Student: Which surface of the target does this nanobody cover? The target is a DUF427 domain-containing protein from Hyphomicrobiales.

Target sequence: MKTSGNPSPGFARNPGKSISVAPYEGTVTVRSGDRIIADSGRAKLLTEVPYPPVLYVPFGDIDFGALEKTSTSTHCPYKGDASYWSVKGGAKDAMWAYEAPFDEMAEIKDHGAFYPDRVTVETR

Starting binder: EVQLLESGGGEVQPGGSLRLSCAASGFTSDLYIMSWYRQAPGKQREWVSEIDYLGITFYAESVKGRFTISRDNAKNTLYLQMSSLRAEDTAVYYCAKRLAGAYPPGRAHWGQGTLVTVKP

The two are predicted to dock like this:
């Protein structure tokens, strides 16, 4: 029985699309200058062939006190609507997240991802 | 340098048609996705339509069946054929180009916009 959920029109239109999400085996630290924005051992790695993978950090490991949610919103037919945050006193719209992703992307719900040219993203 | 120039906006009666164009320069076809967004006065910019690098098209429910997105790779031009226009379609329409899959359009290249006004 299908639930009355939020299925992706992207996967419906293109069922061959490959997006996978897996636990990242390591630690991710995100900095703006000297300020640590995020530090997580629980990140997820999103792989969308043929593109480079993207690290998604759970909201619980993000310092939202350093961030300001903006009015920017964009759409992905596979993932849903992205919300954006700027670093306070720093880079604009440096973090995005899918707060209500399509069902197929539920694993990245409430995870933030960062533009590597707007903040420093380090892995160990 | 990447530049996007929208054109084809104007004033139309309800039920009318317009074709918007977005001329792209400074880049070639690659793994990029091209999209149309619109912003009505006092509202947030909203996604309208998208065509990916494989030519697969997507539409917001509010425009499905009335708008057709297409792409001419030889001319580096994105089109939006709009028909059965309604007052709620009044907005500045923006063209965007972004790298497919890696990052959302917050890293996109954006045009300056073209105004579409649907009058009673």
């Amino acid at each position: 029985m299908k639930t009355s959920g939020n299925p992706s029109p992207g996967f419906a239109r293109n069922p061959g699309k490959s997006i996978s999400v897996a636990p990242y085996e390591g630690t991710v630290t995100v900095r703006s200058g000297d300020r640590i924005i995020a530090d997580s051992g629980r990140a997820k790695l999103l792989t969308e062939v043929p593109y480079p993978p993207v690290l998604y950090v759970p909201f619980g490991d993000i310092d939202f006190g350093a961030l300001e949610k903006t009015s920017t919103s964009t759409h992905c037919p596979y993932k849903g609507d992205a919300s954006y945050w700027s670093v306070k006193g720093g880079a604009k719209d440096a973090m995005w997240a899918y707060e209500a992703p399509f069902d197929e992307m539920a694993e990245i719900k409430d995870h933030g991802a960062f533009y590597p040219d707007r903040v420093t993203v380090e892995t160990r | 340098e990447v530049q996007l120039l929208e054109s084809g906006g104007g004033e139309v009666q309800p039920g009318g048609s317009l074709r918007l164009s977005c001329a792209a320069s400074g880049f070639t076809s690659d793994l990029y996705i091209m999209s149309w967004y619109r912003q009505a006065p006092g509202k947030q910019r909203e996604w309208v339509s998208e065509i990916d690098y494989l030519g697969i098209t997507f539409y917001a429910e509010s425009v499905k069946g009335r708008f057709t997105i297409s792409r001419d790779n030889a001319k580096n031009t994105l089109y939006l054929q709009m028909s059965s226009l309604r007052a709620e379609d009044t907005a500045v329409y923006y063209c965007a180009k972004r790298l497919a899959g890696a990052y959302p359009p917050g890293r996109a290249h954006w045009g300056q916009g073209t105004l579409v006004t649907v009058k009673p």

Tutor: It covers a patch of loops, strands and a little helix, rich in tyrosine and proline. Every structure and binding effect here is computed, not measured. Numbering runs sequentially along each chain, without an antibody scheme. Each trial modifies the template, meaning the best design so far.

Student: Is binding preserved, improved or reduced following L to Q at position 31 and A to V at position 100?

Tutor: Preserved, by prediction, so the template stays. L31 in CDR1 grazes target Y51 and A100 in CDR3 rests against it, while neither replacement holds a steady contact. A new backbone hydrogen bond from binder T57 to target R13 may compensate.

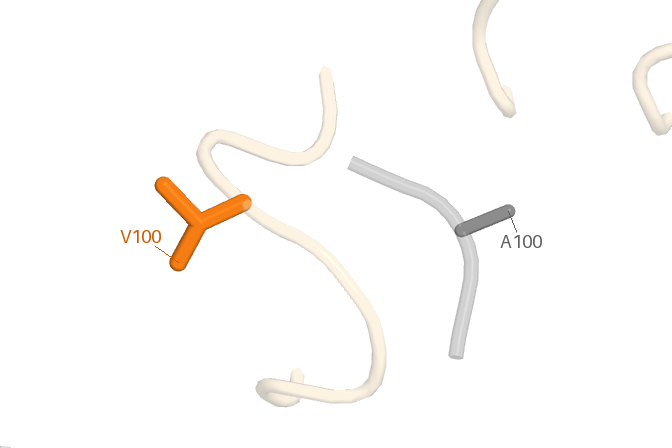
A to V at position 100, with old in gray and new in orange; target residues, blue elsewhere, are too distant to appear. Throughout, dashed lines are the polar contacts of just the one model drawn; some don't hold up in repeat predictions, and the text doesn't count them.

Student: Would A to P at position 108 be worth keeping?

Tutor: Yes, predicted binding improves, and this becomes the template. Neither residue at this CDR3 position steadily touches the target, so proline may act by restricting the loop. Binder Y53 and R107 gain contacts with target P50 and R118, respectively, although binder G106 loses its backbone hydrogen bond to target Y84.

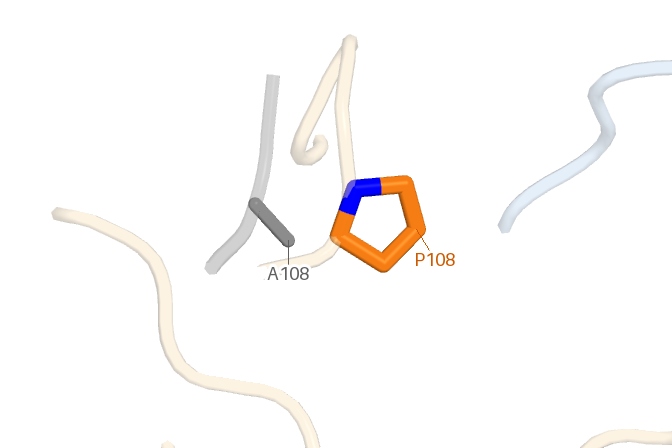
A to P at position 108, with no target residue near enough to draw.

Student: Do F to I at position 58 and G to E at position 101 disrupt association?

Tutor: No, modelled association is unaffected, and the template stands. In CDR2, I58 keeps target P77 and Y78 but gives up G10 and R13. In CDR3, E101 trades glycine's faint contacts for a salt bridge to target K79 and hydrogen bonds to target Y56 and Y98. The pose shifts, and gains may offset losses.

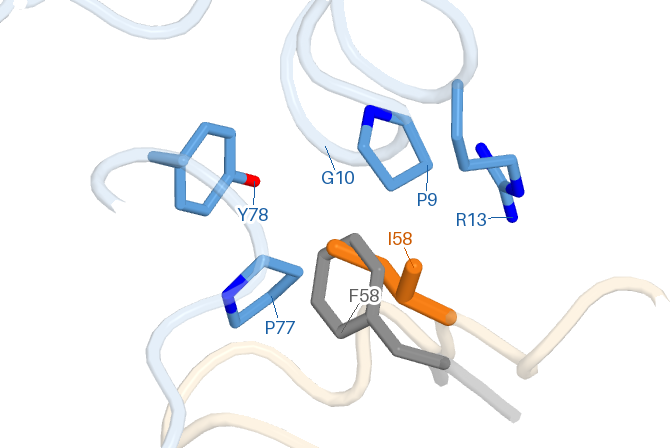
F to I at position 58, with target G10, R13, P77 and Y78.

Student: Would you expect A to F at position 102 to help engagement?

Tutor: No, predicted engagement seems unaffected, so alanine stays. This CDR3 residue skims target V54 and W96, and phenylalanine only skims W96 and Y115. The larger ring apparently finds no snug fit.

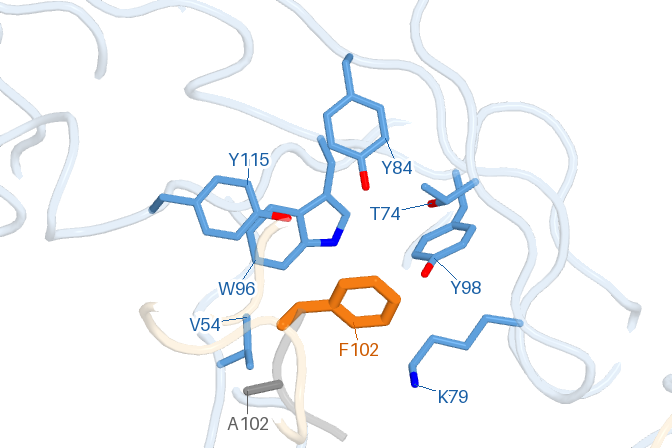
A to F at position 102, with target residues including V54, W96 and Y115.

Student: How does binding fare following V in place of F, that is, F to V at position 58?

Tutor: It is predicted to fall, so F58 stays. Its ring spans target G10, R13, P77 and Y78. Valine is probably too short to bridge them, but its complex cannot be modelled reliably enough to tell.

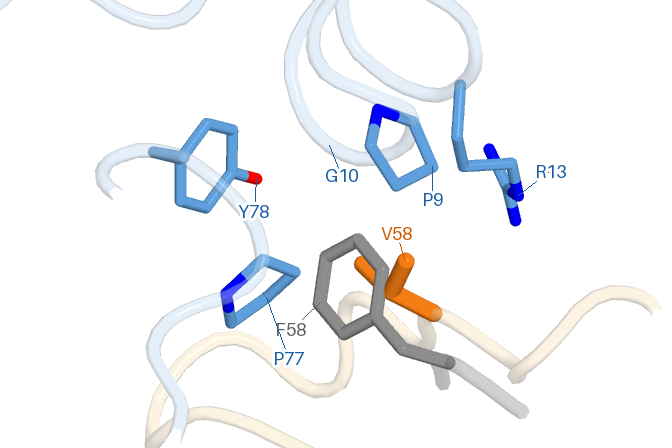
F to V at position 58, beside target G10, R13, P77 and Y78.

Student: If P to G at position 105 were adopted, would it be worth keeping?

Tutor: Yes, computed binding improves greatly, giving a new template. P105 in CDR3 lies against target T74 and makes a backbone hydrogen bond to target Y84, whereas glycine has no lasting contact. Binder P108 takes over T74, while other packing on target N14 and W96 disappears. The contacts don't explain so large a gain; perhaps glycine lets the loop relax.

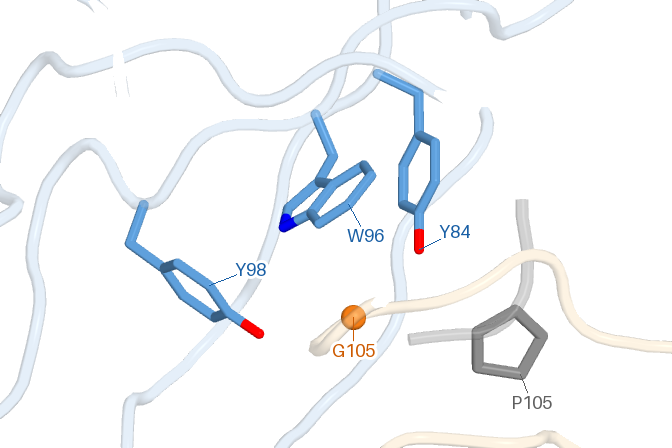
P to G at position 105, with target Y84, W96 and Y98.

Student: Do I to E at position 56 and F to L at position 58 disrupt association?

Tutor: Yes, severely in the prediction, and both are dropped. In CDR2, I56 leans on target R13, while glutamate only brushes target N14. L58 loses target G10, and binder T57 loses its backbone hydrogen bond to R13. The hold on the helix seems to loosen, but this trial cannot apportion blame.

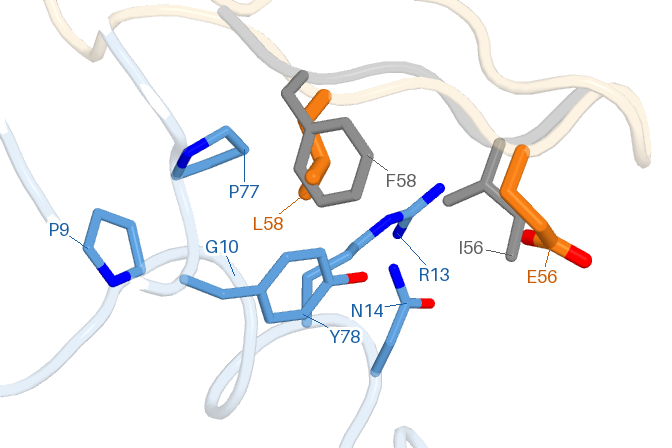
I to E at position 56 and F to L at position 58, with target G10, R13, N14, P77 and Y78.

Student: Should A to I at position 102 help the binder engage?

Tutor: No, it is expected to hinder engagement, so the template stays. Alanine only grazes target V54, while isoleucine settles against target W96. However, binder T57 again loses its bond to target R13, so the branched side chain may nudge the binder out of place.

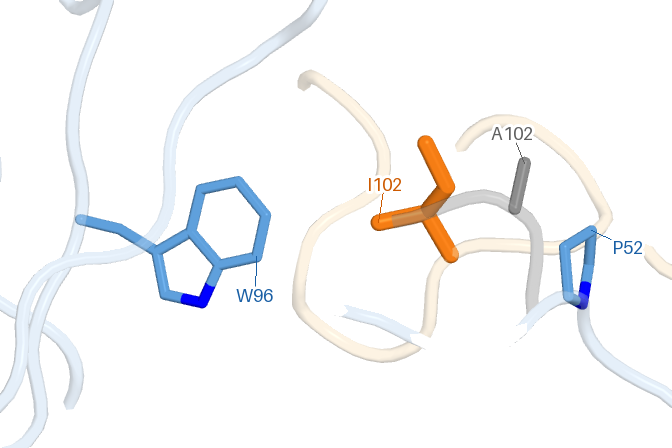
A to I at position 102, with target P52 and W96.

Student: Is binding preserved, improved or reduced following L to K at position 31?

Tutor: Reduced, by prediction, so leucine remains. In this template it nestles against target P50 and Y51. Lysine keeps neither contact, and the bond from binder T57 to target R13 goes too. Those rings probably suit a nonpolar neighbor better than a charged one.

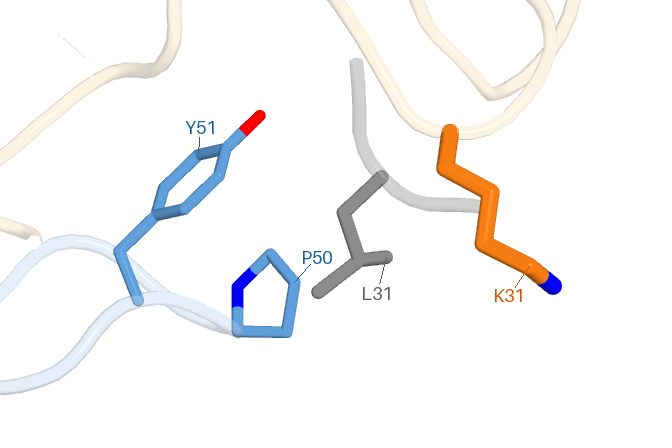
L to K at position 31, with target P50 and Y51.

Student: Would A to P at position 100 and Y to V at position 103 be worth adopting?

Tutor: Yes, predicted binding improves, and both enter the template. P100 packs against target Y51, which alanine only brushes. V103 meets target P52, replacing tyrosine's light touch on target Y115 and P116. Binder L99 also gains target Y51, and framework W110 gains target T72. Closer nonpolar packing is a plausible cause, though neither replacement can be credited alone.

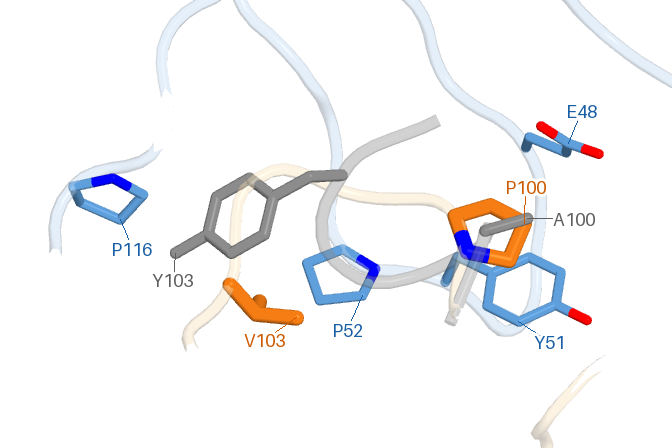
A to P at position 100 and Y to V at position 103, with target E48, Y51, P52 and P116.

Student: Does G to L at position 106 disrupt association?

Tutor: Yes, modelled association suffers badly, so glycine stays. G106 just reaches target Y115, and leucine finds no stable partner. Binder P108 loses target Y84 and binder W110 loses target T72 and T74, despite gains at target R13 and D117. CDR3 may need glycine's small size or backbone freedom here.

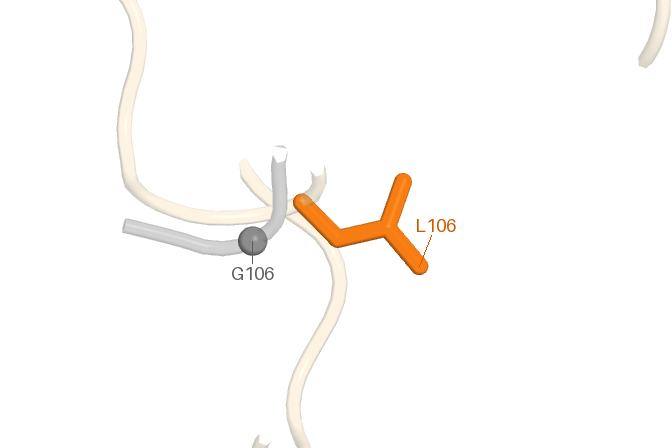
G to L at position 106, with no target residue within drawing range.

Student: Would you expect R to S at position 107 to help?

Tutor: No, computed engagement seems unaffected, and the template holds. Binder R107 lies against target Y115 and R118, bringing two positive charges together. Serine keeps Y115 and hydrogen-bonds to R118, possibly trading some packing for less repulsion.

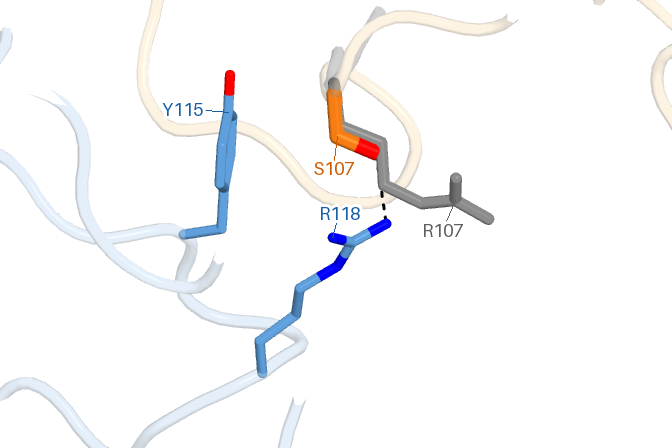
R to S at position 107, with target Y115 and R118.

Student: What happens to binding following F to Y at position 58?

Tutor: It is predicted to be preserved, so F58 remains. Tyrosine covers the same target residues, G10, R13, P77 and Y78, and adds a hydrogen bond to Y78, while binder W110 loses target T72. The shared aromatic ring seems to do the work.

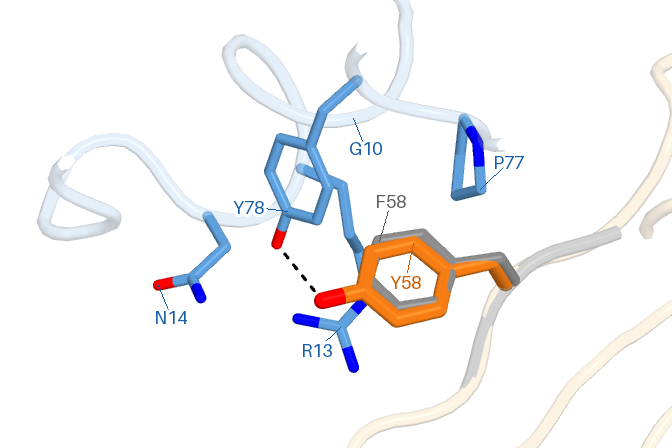
F to Y at position 58, with target G10, R13, N14, P77 and Y78.

Student: Would I to M at position 56 be worth keeping?

Tutor: Not especially; predicted binding barely changes, and isoleucine stays. It now only skims target R13 and N14, whereas methionine rests on N14. Nonpolar contact with that polar residue probably offers little.

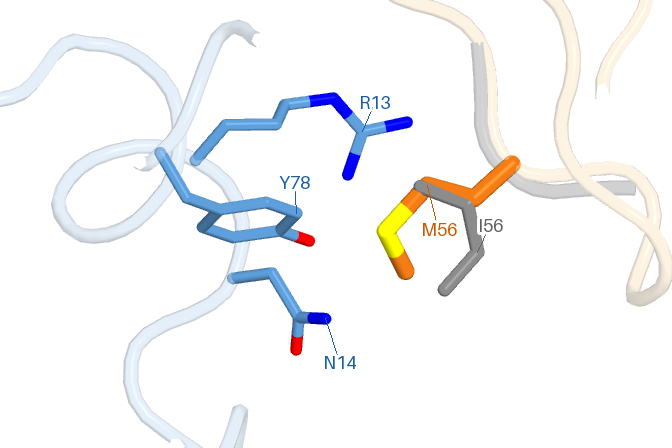
I to M at position 56, with target R13, N14 and Y78.

Student: Do G to P at position 106 and R to Y at position 107 disrupt association?

Tutor: Yes, the predicted disruption is large, and neither is kept. P106 gains target W96 and backbone hydrogen bonds to target Y84 and Y115. Y107 retains target Y115 and R118 and hydrogen-bonds to both. Yet binder L99, V103 and P104 lose target Y51, P52 and D117, respectively. The pair may buy local contacts by distorting the rest of CDR3.

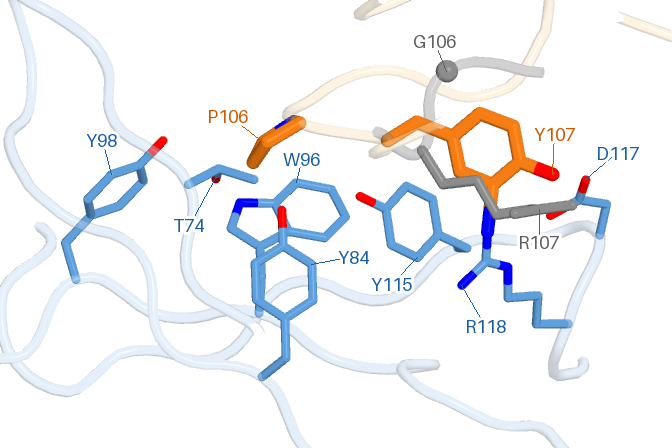
G to P at position 106 and R to Y at position 107, with target Y84, W96, Y115 and R118.

Student: Should P to H at position 104 help engagement?

Tutor: No, it is expected to hinder it greatly, so proline stays. P104 sits against target P116 and D117, and histidine keeps only D117. Binder W110 also leaves target T72 and T74. Proline's compact ring may supply both fit and loop shape.

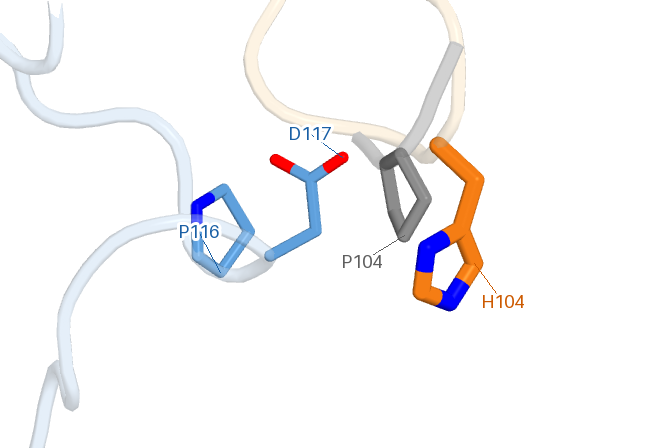
P to H at position 104, with target P116 and D117.

Student: Is binding preserved, improved or reduced following R to K at position 98?

Tutor: Preserved in the model, leaving the template unchanged. At the base of CDR3, arginine touches target C76, while lysine hydrogen-bonds to the backbone of target H75. Either long, positive side chain seems acceptable.

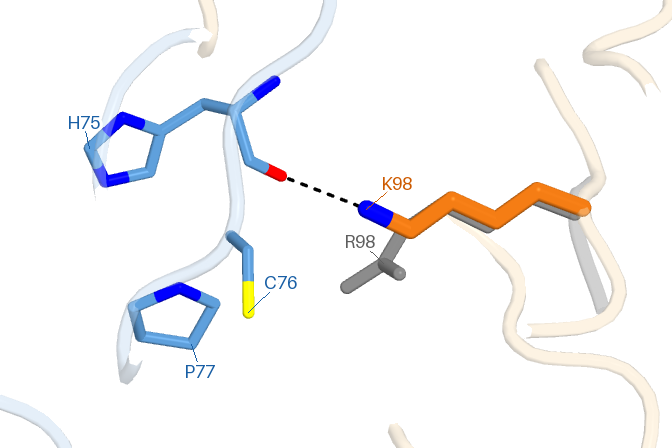
R to K at position 98, with target H75, C76 and P77.

Student: Which design comes out best overall?

Tutor: The one carrying A to P at position 100, Y to V at position 103, P to G at position 105 and A to P at position 108. It is predicted to bind far better than the start.

Final binder: EVQLLESGGGEVQPGGSLRLSCAASGFTSDLYIMSWYRQAPGKQREWVSEIDYLGITFYAESVKGRFTISRDNAKNTLYLQMSSLRAEDTAVYYCAKRLPGAVPGGRPHWGQGTLVTVKP

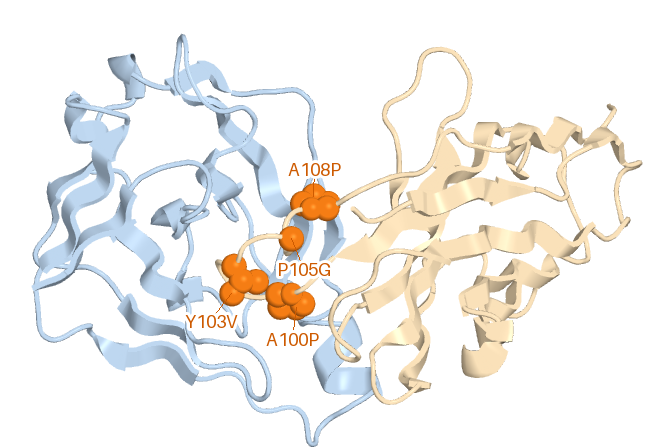
The final complex, with the target pale blue, the binder pale orange and side chains that differ from the start as orange spheres.

Student: So what does this target want from a binder?

Tutor: The predictions favor nonpolar packing on target P50, Y51 and P52, supplied by binder L31, Y53, L99, P100 and V103. They favor an aromatic ring at binder position 58, bridging the target's helix to its P77 and Y78. Framework Y37, W47 and W110 cover the target strand from T72 to H75.

In CDR3, shape seems to matter more than added contacts: the models prefer proline at 104 and 108 and glycine at 105 and 106. They tolerate M56, K98, F102 and S107 without clear benefit. They advise against K31, V58, I102, H104 and L106 in the binder, and against pairing E56 with L58 or P106 with Y107.